Mutations in a nanobody designed against a Sphingobacteriaceae helix-turn-helix protein

A helical tyrosine is the most distinctive residue of the binding site on the target, a helix-turn-helix protein from Sphingobacteriaceae. All three complementarity-determining regions (CDRs) of the starting nanobody reach it, as does the framework. The rest of the site combines aliphatic side chains with basic and acidic ones. All structures and binding changes described here are computational predictions rather than experimental observations.

Target sequence: MNETYRKEMQRIALRIRKVREYKNFSQEYLATKIGISQNAYSKIELGYSKITLDRLFHIAKLLDVDTYELLASKRH

Starting nanobody, 124 residues: QVQLVESGGGLVQAGGSLKVSCAASGRSIRNFILAWFRQAPGKEREFVSGIFSRRSIKYADSVKGRFTISRDNTKNTVSLQMDSLKPEDTAVYYCAARDLLDLSPGGFGDFDYWGQGTQVTVSS

Structure prediction before any mutation:
Amino acid sequence: MNETYRKEMQRIALRIRKVREYKNFSQEYLATKIGISQNAYSKIELGYSKITLDRLFHIAKLLDVDTYELLASKRH
Amino acid sequence: QVQLVESGGGLVQAGGSLKVSCAASGRSIRNFILAWFRQAPGKEREFVSGIFSRRSIKYADSVKGRFTISRDNTKNTVSLQMDSLKPEDTAVYYCAARDLLDLSPGGFGDFDYWGQGTQVTVSS
């Protein structure tokens, strides 16, 4: 994976983590809700694993954040 | 992109109460870090209170037990209830916000958006 795509994936993962922490949800809570192990979820937030679009939509809904806010390359 | 407008300031006697409010427009503040600062004449702007997460609300020592910060995501507002007011609380009160999803490394301070302020005057 080239450096550009890796940075974008890490940005999305960091945003997911920040919103989860802001809402005071545990990684285990979200992992359970989307049907994966807590370890698998942790790798998503570290940017180590790919996120399917289905999973991204589900995480965004659970966190009450718009999907395009997670994806945007720059905030206005 | 987000505009903040404070209201509710005024003149109040010592020991009295006042509620200041901050209306946000342009975007929902549901995923923002929110705070109140104040600045008295001749003094530096100081932190009063902030909502840093659903479970992390902080107050400056000088206002603990007297001031209560709250937010209403439906009305897109953040408010500061000020009780047992003292003359030392006289200041311009500023609403401040930081977009949680803004990962930019730049910017001094923790807050990007500021209102124009509302004057609170506490008479003895």
């Amino acid at each position: 994976m080239n450096e550009t795509y890796r940075k974008e994936m890490q940005r999305i993962a960091l945003r997911i983590r920040k919103v989860r922490e802001y809402k005071n949800f545990s990684q285990e809570y979200l992992a359970t809700k989307i049907g994966i192990s807590q370890n698998a979820y942790s790798k998503i937030e570290l940017g180590y694993s790919k996120i399917t679009l289905d999973r991204l939509f589900h995480i965004a809904k659970l966190l009450d954040v718009d999907t395009y806010e997670l994806l945007a390359s720059k905030r206005h | 992109q987000v505009q903040l407008v404070e209201s509710g300031g005024g003149l109040v006697q010592a020991g009295g109460s006042l509620k200041v409010s901050c209306a946000a427009s342009g975007r929902s503040i549901r995923n923002f870090i929110l705070a109140w600062f104040r600045q008295a004449p001749g003094k530096e702007r100081e932190f009063v209170s902030g909502i840093f997460s659903r479970r992390s609300i902080k107050y400056a020592d000088s206002v603990k037990g007297r001031f209560t910060i709250s937010r209403d995501n439906t009305k897109n507002t953040v408010s500061l209830q000020m009780d047992s007011l003292k003359p030392e609380d006289t200041a311009v009160y500023y609403c401040a916000a930081r977009d949680l999803l803004d990962l930019s490394p730049g910017g001094f301070g923790d807050f990007d958006y500021w209102g124009q302020g509302t004057q609170v005057t506490v008479s003895s």

Residues are numbered sequentially along each chain, not by an antibody scheme. In the starting model, CDR1 binds the target's Tyr22, Lys23 and acidic Asp64, Asp66 and Glu69. CDR2 runs along target residues Tyr22 to Asn24. CDR3 sets Leu100, Leu101 and Leu103 against the target helix between Arg11 and Tyr22, and also meets the target's C-terminal Arg75 and His76. Each mutant is built from, and compared with, the best design so far, called the template.

(1) Predicted binding of the target after R27Q/L103W deteriorates sharply. In the template, Arg27 of CDR1 forms a salt bridge with target Glu69, and Leu103 rests on target Arg11, Leu14, Arg15 and Lys18. Glutamine removes the charge from the first contact, while tryptophan brings a large, rigid ring to the second. The mutant cannot be placed reliably on the target, so its contacts are unknown, and the loss cannot be assigned to either mutation.

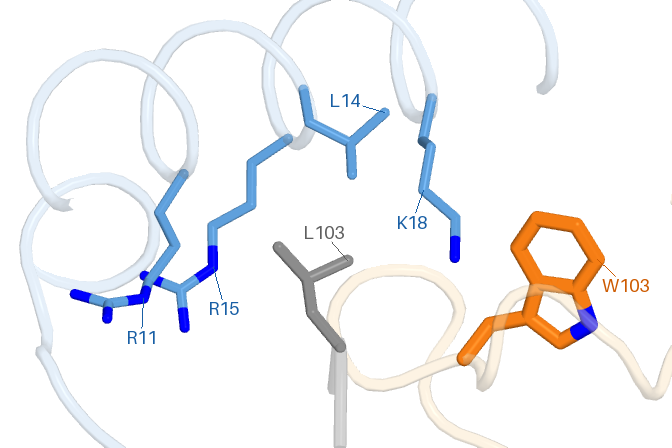
L103W is overlaid on the template's pose, with the old side chain in gray, the new one in orange and target Arg11, Leu14, Arg15 and Lys18 in blue. Each close-up shows one of several predicted models, with close polar atoms joined by dashes; the text follows the consensus of the predictions, so the two can differ.

(2) R55H/L101F is predicted to strongly disfavor complex formation. Arg55 of CDR2 originally lies against target Asn24. The binder's Leu101 sits among target Arg15, Val19, Glu69 and Arg75, with its backbone hydrogen-bonded to Arg15. No dependable complex emerges for the mutant. A flat phenyl ring may fit poorly where a branched aliphatic chain sits, although the histidine could also contribute.

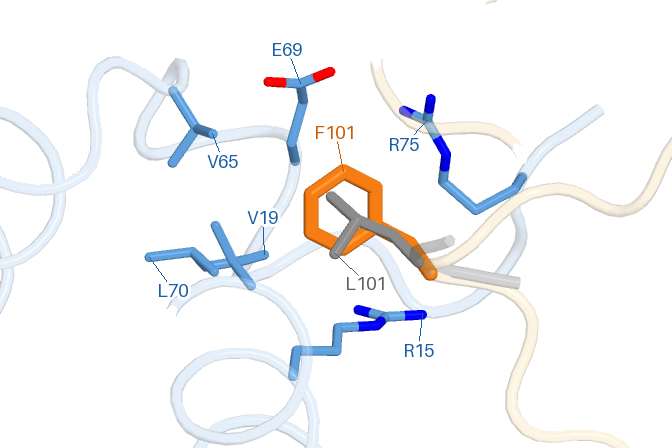
L101F is shown with target Arg15, Val19, Val65, Glu69, Leu70 and Arg75.

(3) For the binder carrying L101Y, modelled association with the target is heavily disfavored relative to the template. Leucine at this position spans the gap between the target's Arg15 and Val19 on one side and Glu69 and Arg75 on the other, whereas the tyrosine mutant has no well-defined binding mode. This mutation alone is enough for the loss, which suggests that the space does not accommodate an aromatic ring. The starting design remains the template.

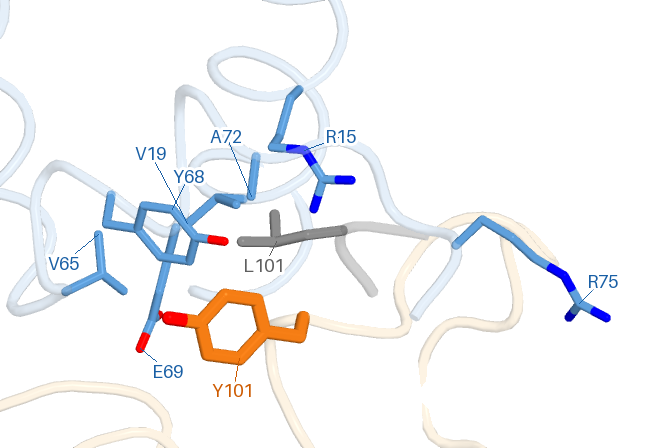
L101Y is shown among target residues including Arg15, Val19, Val65, Tyr68 and Glu69.

(4) Swapping in R54A/R55A is expected to make the nanobody a stronger binder. In CDR2, Ala54 keeps the backbone-to-backbone hydrogen bond with target Tyr22 and the contact with Lys23, and Ala55 still touches target Asn24. What disappears is the positive charge of binder Arg54 beside that of target Lys23. Relief of this repulsion is a plausible cause, though the two mutations are not tested separately. Neither contact appears to need a long side chain, and this mutant becomes the template.

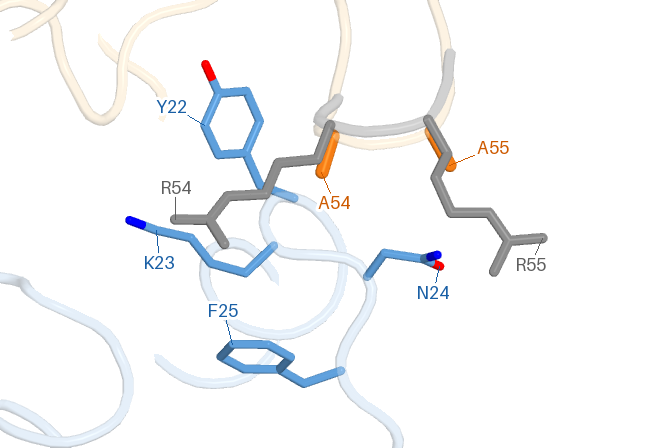
R54A/R55A is shown beside target Tyr22, Lys23, Asn24 and Phe25.

(5) Computed binding after L100V improves. Valine is one carbon smaller than leucine, yet it touches the same target residues, Lys18, Val19 and Tyr22. New contacts appear elsewhere: binder Ile33 meets target Tyr22, and binder Leu101 reaches target Val65 and Leu70. The shorter, β-branched side chain may let the surrounding loops settle closer while still covering the hydrophobic face of the helix. L100V is carried forward.

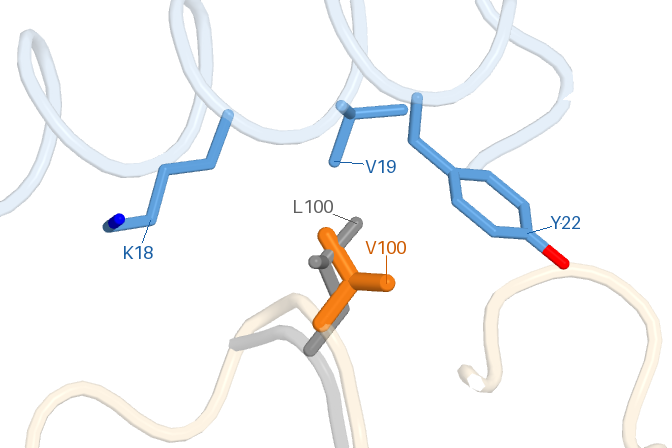
L100V is shown against target Lys18, Val19 and Tyr22.

(6) N31Q/L101W is computed to disfavor complex formation by a wide margin. Asn31 of CDR1 hydrogen-bonds to target Lys23 and the backbone of Asp64, and binder Leu101 is by now surrounded by target Arg15, Val19, Val65, Glu69 and Leu70. The mutant's position on the target is uncertain. Tryptophan probably meets the same steric difficulty as tyrosine in mutant 3, and the extra methylene of glutamine may also misalign the hydrogen bonds.

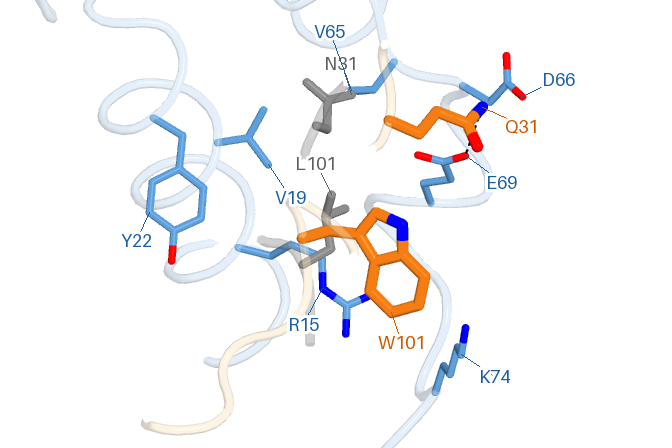
N31Q/L101W is shown with target residues including Arg15, Val19, Tyr22, Val65 and Glu69.

(7) For the binder carrying F52H/V100T, predicted association is far less favorable than for the template. Phe52 of CDR2 only grazes target Tyr22, whereas binder Val100 lies directly on target Lys18, Val19 and Tyr22. Threonine has nearly the shape of valine but replaces a methyl group with a hydroxyl, which is costly to bury without a partner. That may explain the loss, but the mutant gives no trustworthy structure, and histidine adds polarity of its own.

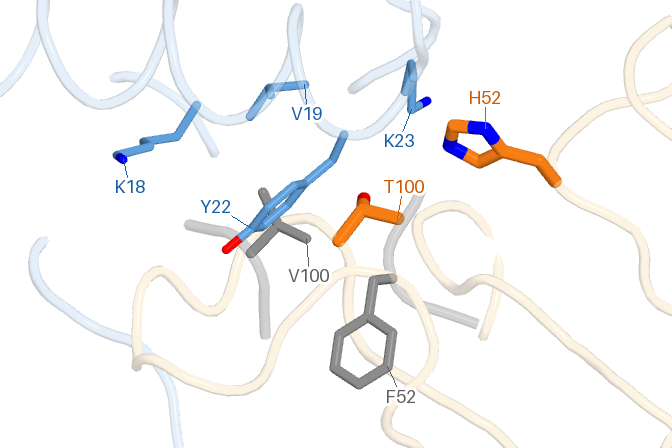
F52H/V100T is shown near target Lys18, Val19, Tyr22 and Lys23.

(8) Swapping in I57T is predicted to leave the nanobody an about equally good binder. Neither isoleucine nor threonine at this CDR2 position makes a persistent contact with the target, so the added polarity presumably has little bearing on the interface. The template keeps Ile57.

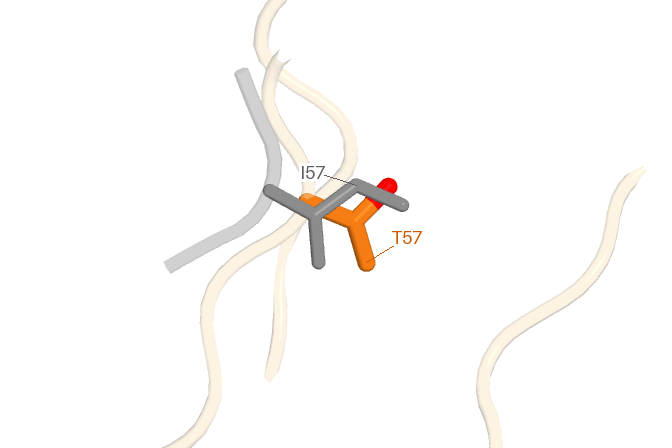
I57T is shown alone, with no target residue near enough to be drawn.

(9) Modelled binding after R30K/D102S deteriorates. Arg30 of CDR1 forms salt bridges with target Asp64 and Asp66 and hydrogen-bonds to the Asp64 backbone. Lysine retains only the packing and salt bridge with Asp64. In CDR3, Asp102 has a marginal contact with target Arg75 that serine does not maintain. Binder Ile33 also loses target Tyr22, and binder Leu103 loses target Arg11. The broad guanidinium group of arginine seems better suited to spanning the two aspartates, although D102S may share responsibility.

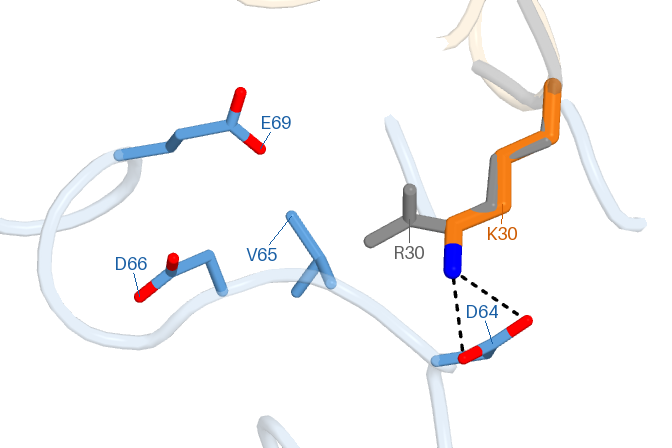
R30K is shown facing target Asp64, Val65, Asp66 and Glu69.

(10) V100Y/L103Y is expected to greatly disfavor complex formation. The template's Val100 and Leu103 together cover the target helix from Arg11 to Tyr22, including the hydrocarbon stems of its arginine and lysine side chains. With tyrosines in their place, the model finds no convincing arrangement of the complex. Bulky rings may hold CDR3 away from the helix, but the share due to each is unknown.

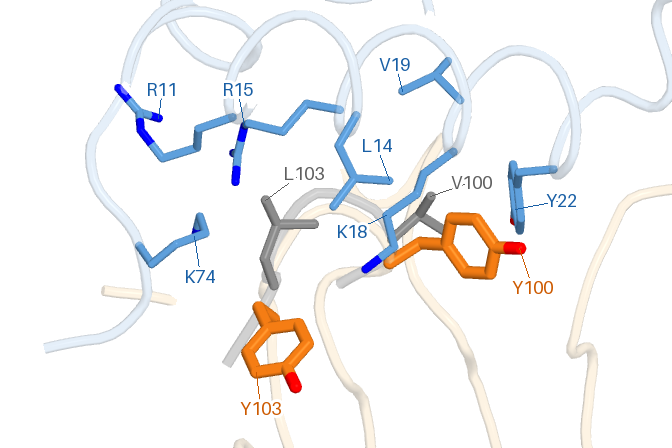
V100Y/L103Y is shown with target residues including Arg11, Leu14, Arg15, Lys18, Val19 and Tyr22.

(11) For the binder carrying F32Y/V100A, computed association is disfavored relative to the template. Residue 32 of CDR1 keeps its backbone hydrogen bond to target Tyr22. Binder Ala100 still touches that tyrosine but no longer reaches target Lys18 or Val19. The neighboring Leu101 loses its hydrogen bond and packing with target Arg15, along with its contact with Leu70. These changes suggest that alanine is too small for the position, though an effect of F32Y is not excluded.

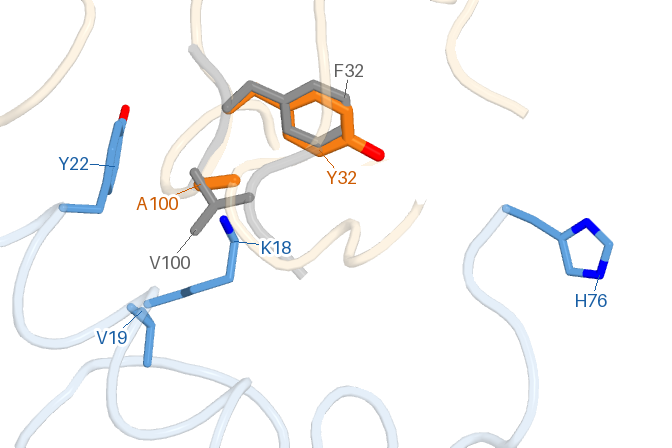
F32Y/V100A is shown with target Lys18, Val19, Tyr22 and His76.

(12) Swapping in S53G leaves predicted binding strength about where it is. Ser53 of CDR2 rests against target Tyr22, while glycine only brushes it, and binder Ile33 loses its contact with the same residue. These contacts around the tyrosine apparently contribute little. The mutation is not retained.

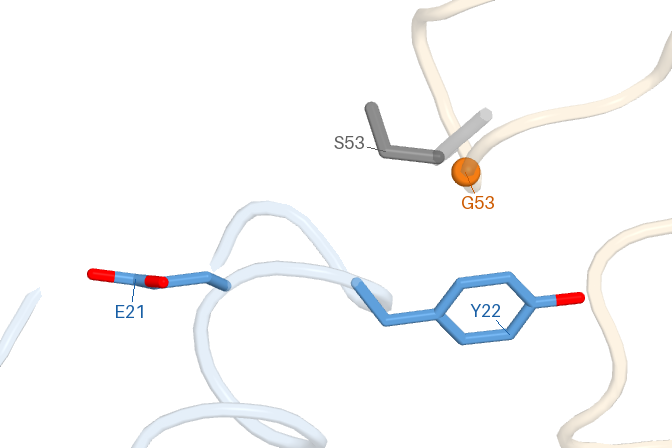
S53G is shown next to target Glu21 and Tyr22.

(13) Predicted binding after R27H remains comparable. Binder Arg27 forms a salt bridge with target Glu69 but also lies near the positive charge of target Arg75. Histidine, which is mostly neutral, hydrogen-bonds to Glu69 and avoids that repulsion. The weaker attraction and the relieved repulsion may roughly cancel. The template keeps Arg27.

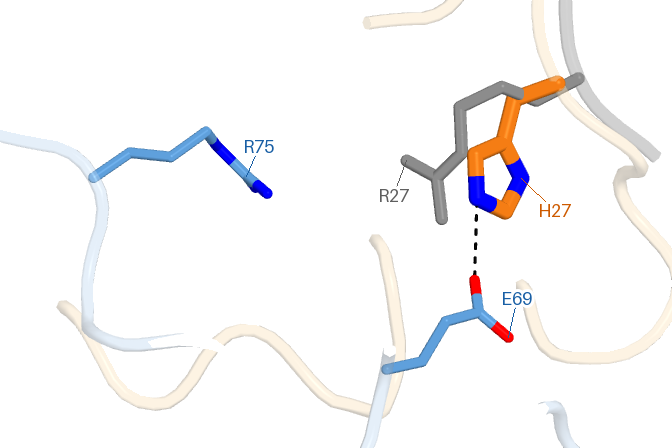
R27H is shown with target Glu69 and Arg75.

(14) I33P is predicted to markedly disfavor complex formation. Proline at this CDR1 position touches target Tyr22, as isoleucine does, so the local contact does not explain the result. The losses are in CDR3, where Val100 leaves target Val19 and Leu101 leaves target Val65 and Leu70. Proline restricts the backbone and lacks an amide hydrogen, so it may distort the structure that supports CDR3.

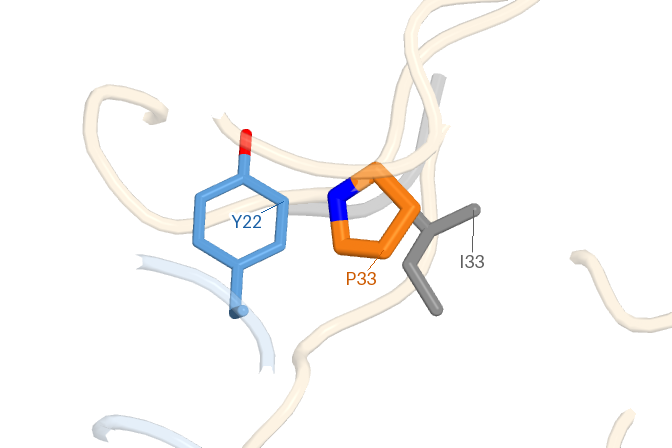
I33P is shown beside target Tyr22.

(15) For the binder carrying N31D/I33R, modelled association is strongly disfavored relative to the template. Binder Asn31 hydrogen-bonds to target Lys23 and the Asp64 backbone, and binder Ile33 lies against target Tyr22. Aspartate gives up the amide's hydrogen-bond donor and brings a negative charge near an acidic target loop, while arginine puts a long, charged chain in place of a compact nonpolar one. Either could be disruptive, and the mutant complex is too uncertain to distinguish them.

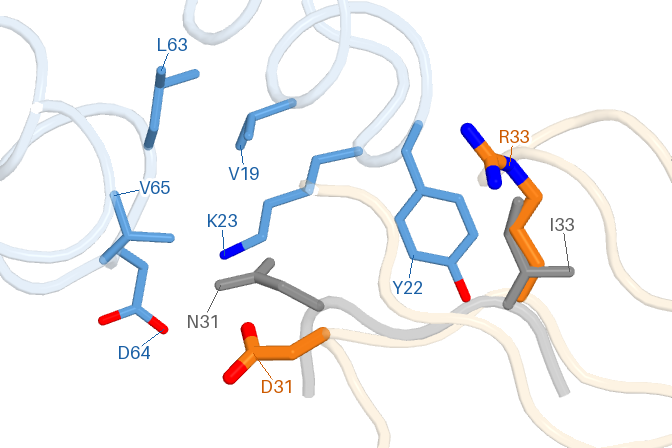
N31D/I33R is shown with target Val19, Tyr22, Lys23, Leu63, Asp64 and Val65.

(16) Swapping in D99S/S104R is computed to give a stronger binder. In CDR3, residue 99 trades a salt bridge with target Arg75 for packing against His76. Residue 104, previously without a stable contact, now lies against target Arg75 despite their like charges. Binder Arg27 is no longer close to Arg75 and gains a hydrogen bond to target His76, which binder Leu101 also reaches. Meanwhile, Ile33 loses target Tyr22 and Leu101 loses target Leu70. The charge changes at the mutated positions do not explain the gain, which may instead come from a better fit to the target's C-terminus. Both mutations enter the template, and neither can be credited alone.

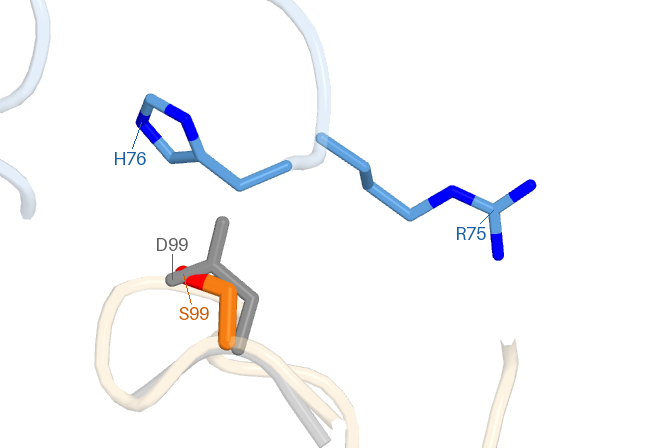
D99S is shown with target Arg75 and His76.

(17) Computed binding after R27K stays comparable to that of the template. Binder Arg27 has a salt bridge with target Glu69 and a hydrogen bond to His76, whereas lysine holds no lasting contact. These interactions therefore seem to add little net stability, perhaps because water competes well for them. The template is unchanged.

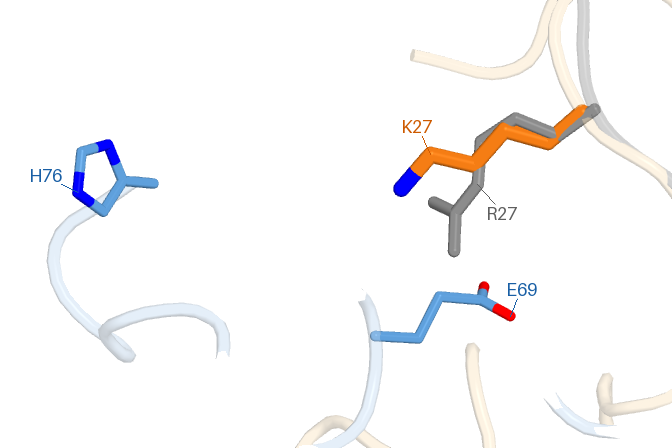
R27K is shown near target Glu69 and His76.

(18) S53L/L101E is expected to severely disfavor complex formation. Binder Ser53 touches target Tyr22, and binder Leu101 contacts target Arg15, Val19, Val65, Glu69 and His76. The mutant has no reliable placement. In the template's geometry, glutamate would put a negative charge between the target valines and close to Glu69, which is a likely penalty. The larger leucine at position 53 could also crowd the target tyrosine.

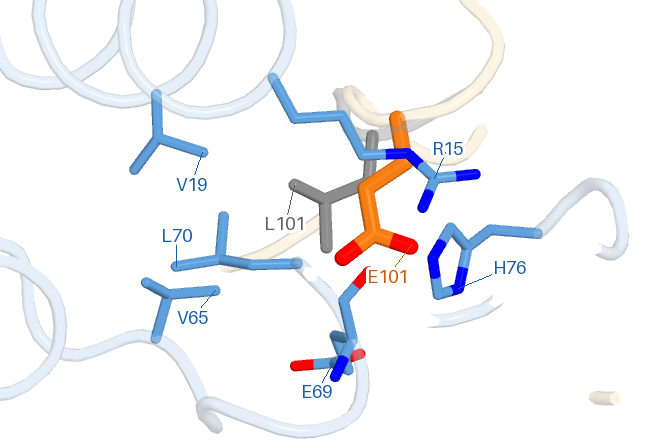
L101E is overlaid on the template's pose, with target Arg15, Val19, Val65, Glu69, Leu70 and His76.

The best design overall is mutant 16, which carries R54A/R55A/D99S/L100V/S104R relative to the start. It is predicted to bind far better than the starting nanobody, and its interface is modelled with confidence.

Final sequence: QVQLVESGGGLVQAGGSLKVSCAASGRSIRNFILAWFRQAPGKEREFVSGIFSAASIKYADSVKGRFTISRDNTKNTVSLQMDSLKPEDTAVYYCAARSVLDLRPGGFGDFDYWGQGTQVTVSS

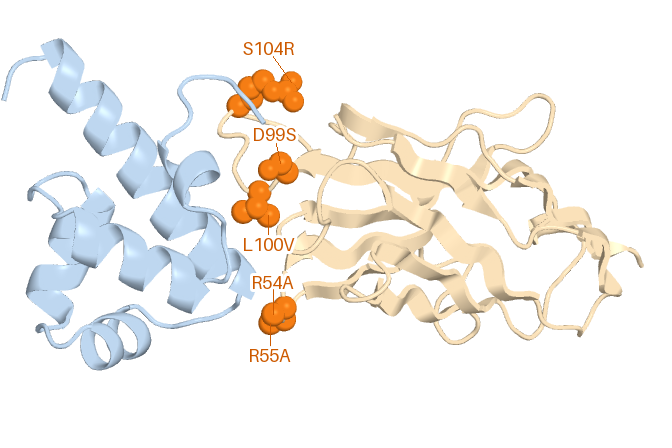
The whole final complex is shown with the target in pale blue, the binder in pale orange and the side chains that differ from the start as orange spheres.

Against this target, the predictions favor a compact aliphatic CDR3 surface on the helix that bears Arg15, Val19 and Tyr22. Valine is preferred to leucine at binder position 100, and leucine is favored over every alternative tried at 101 and 103, although 103 is changed only in double mutants. In CDR1, the favored designs keep Arg30 across target Asp64 and Asp66, and Asn31 between target Lys23 and the Asp64 backbone, again on evidence from paired mutations. They hold target Tyr22 through hydrogen bonds from framework Arg71 and the backbone of binder residues 32 and 54. Small, neutral side chains are favored at 54 and 55, beside target Lys23 and Asn24, as is the pair Ser99 and Arg104 at the target's C-terminus.

Binder positions 27, 53 and 57 tolerate the single mutations tried, with little predicted change. The clearest things to avoid are tyrosine at 101 and proline at 33. With less certainty, the predictions also argue against other aromatic rings at 100, 101 or 103, a negative charge at 101, and a polar or very small side chain at 100.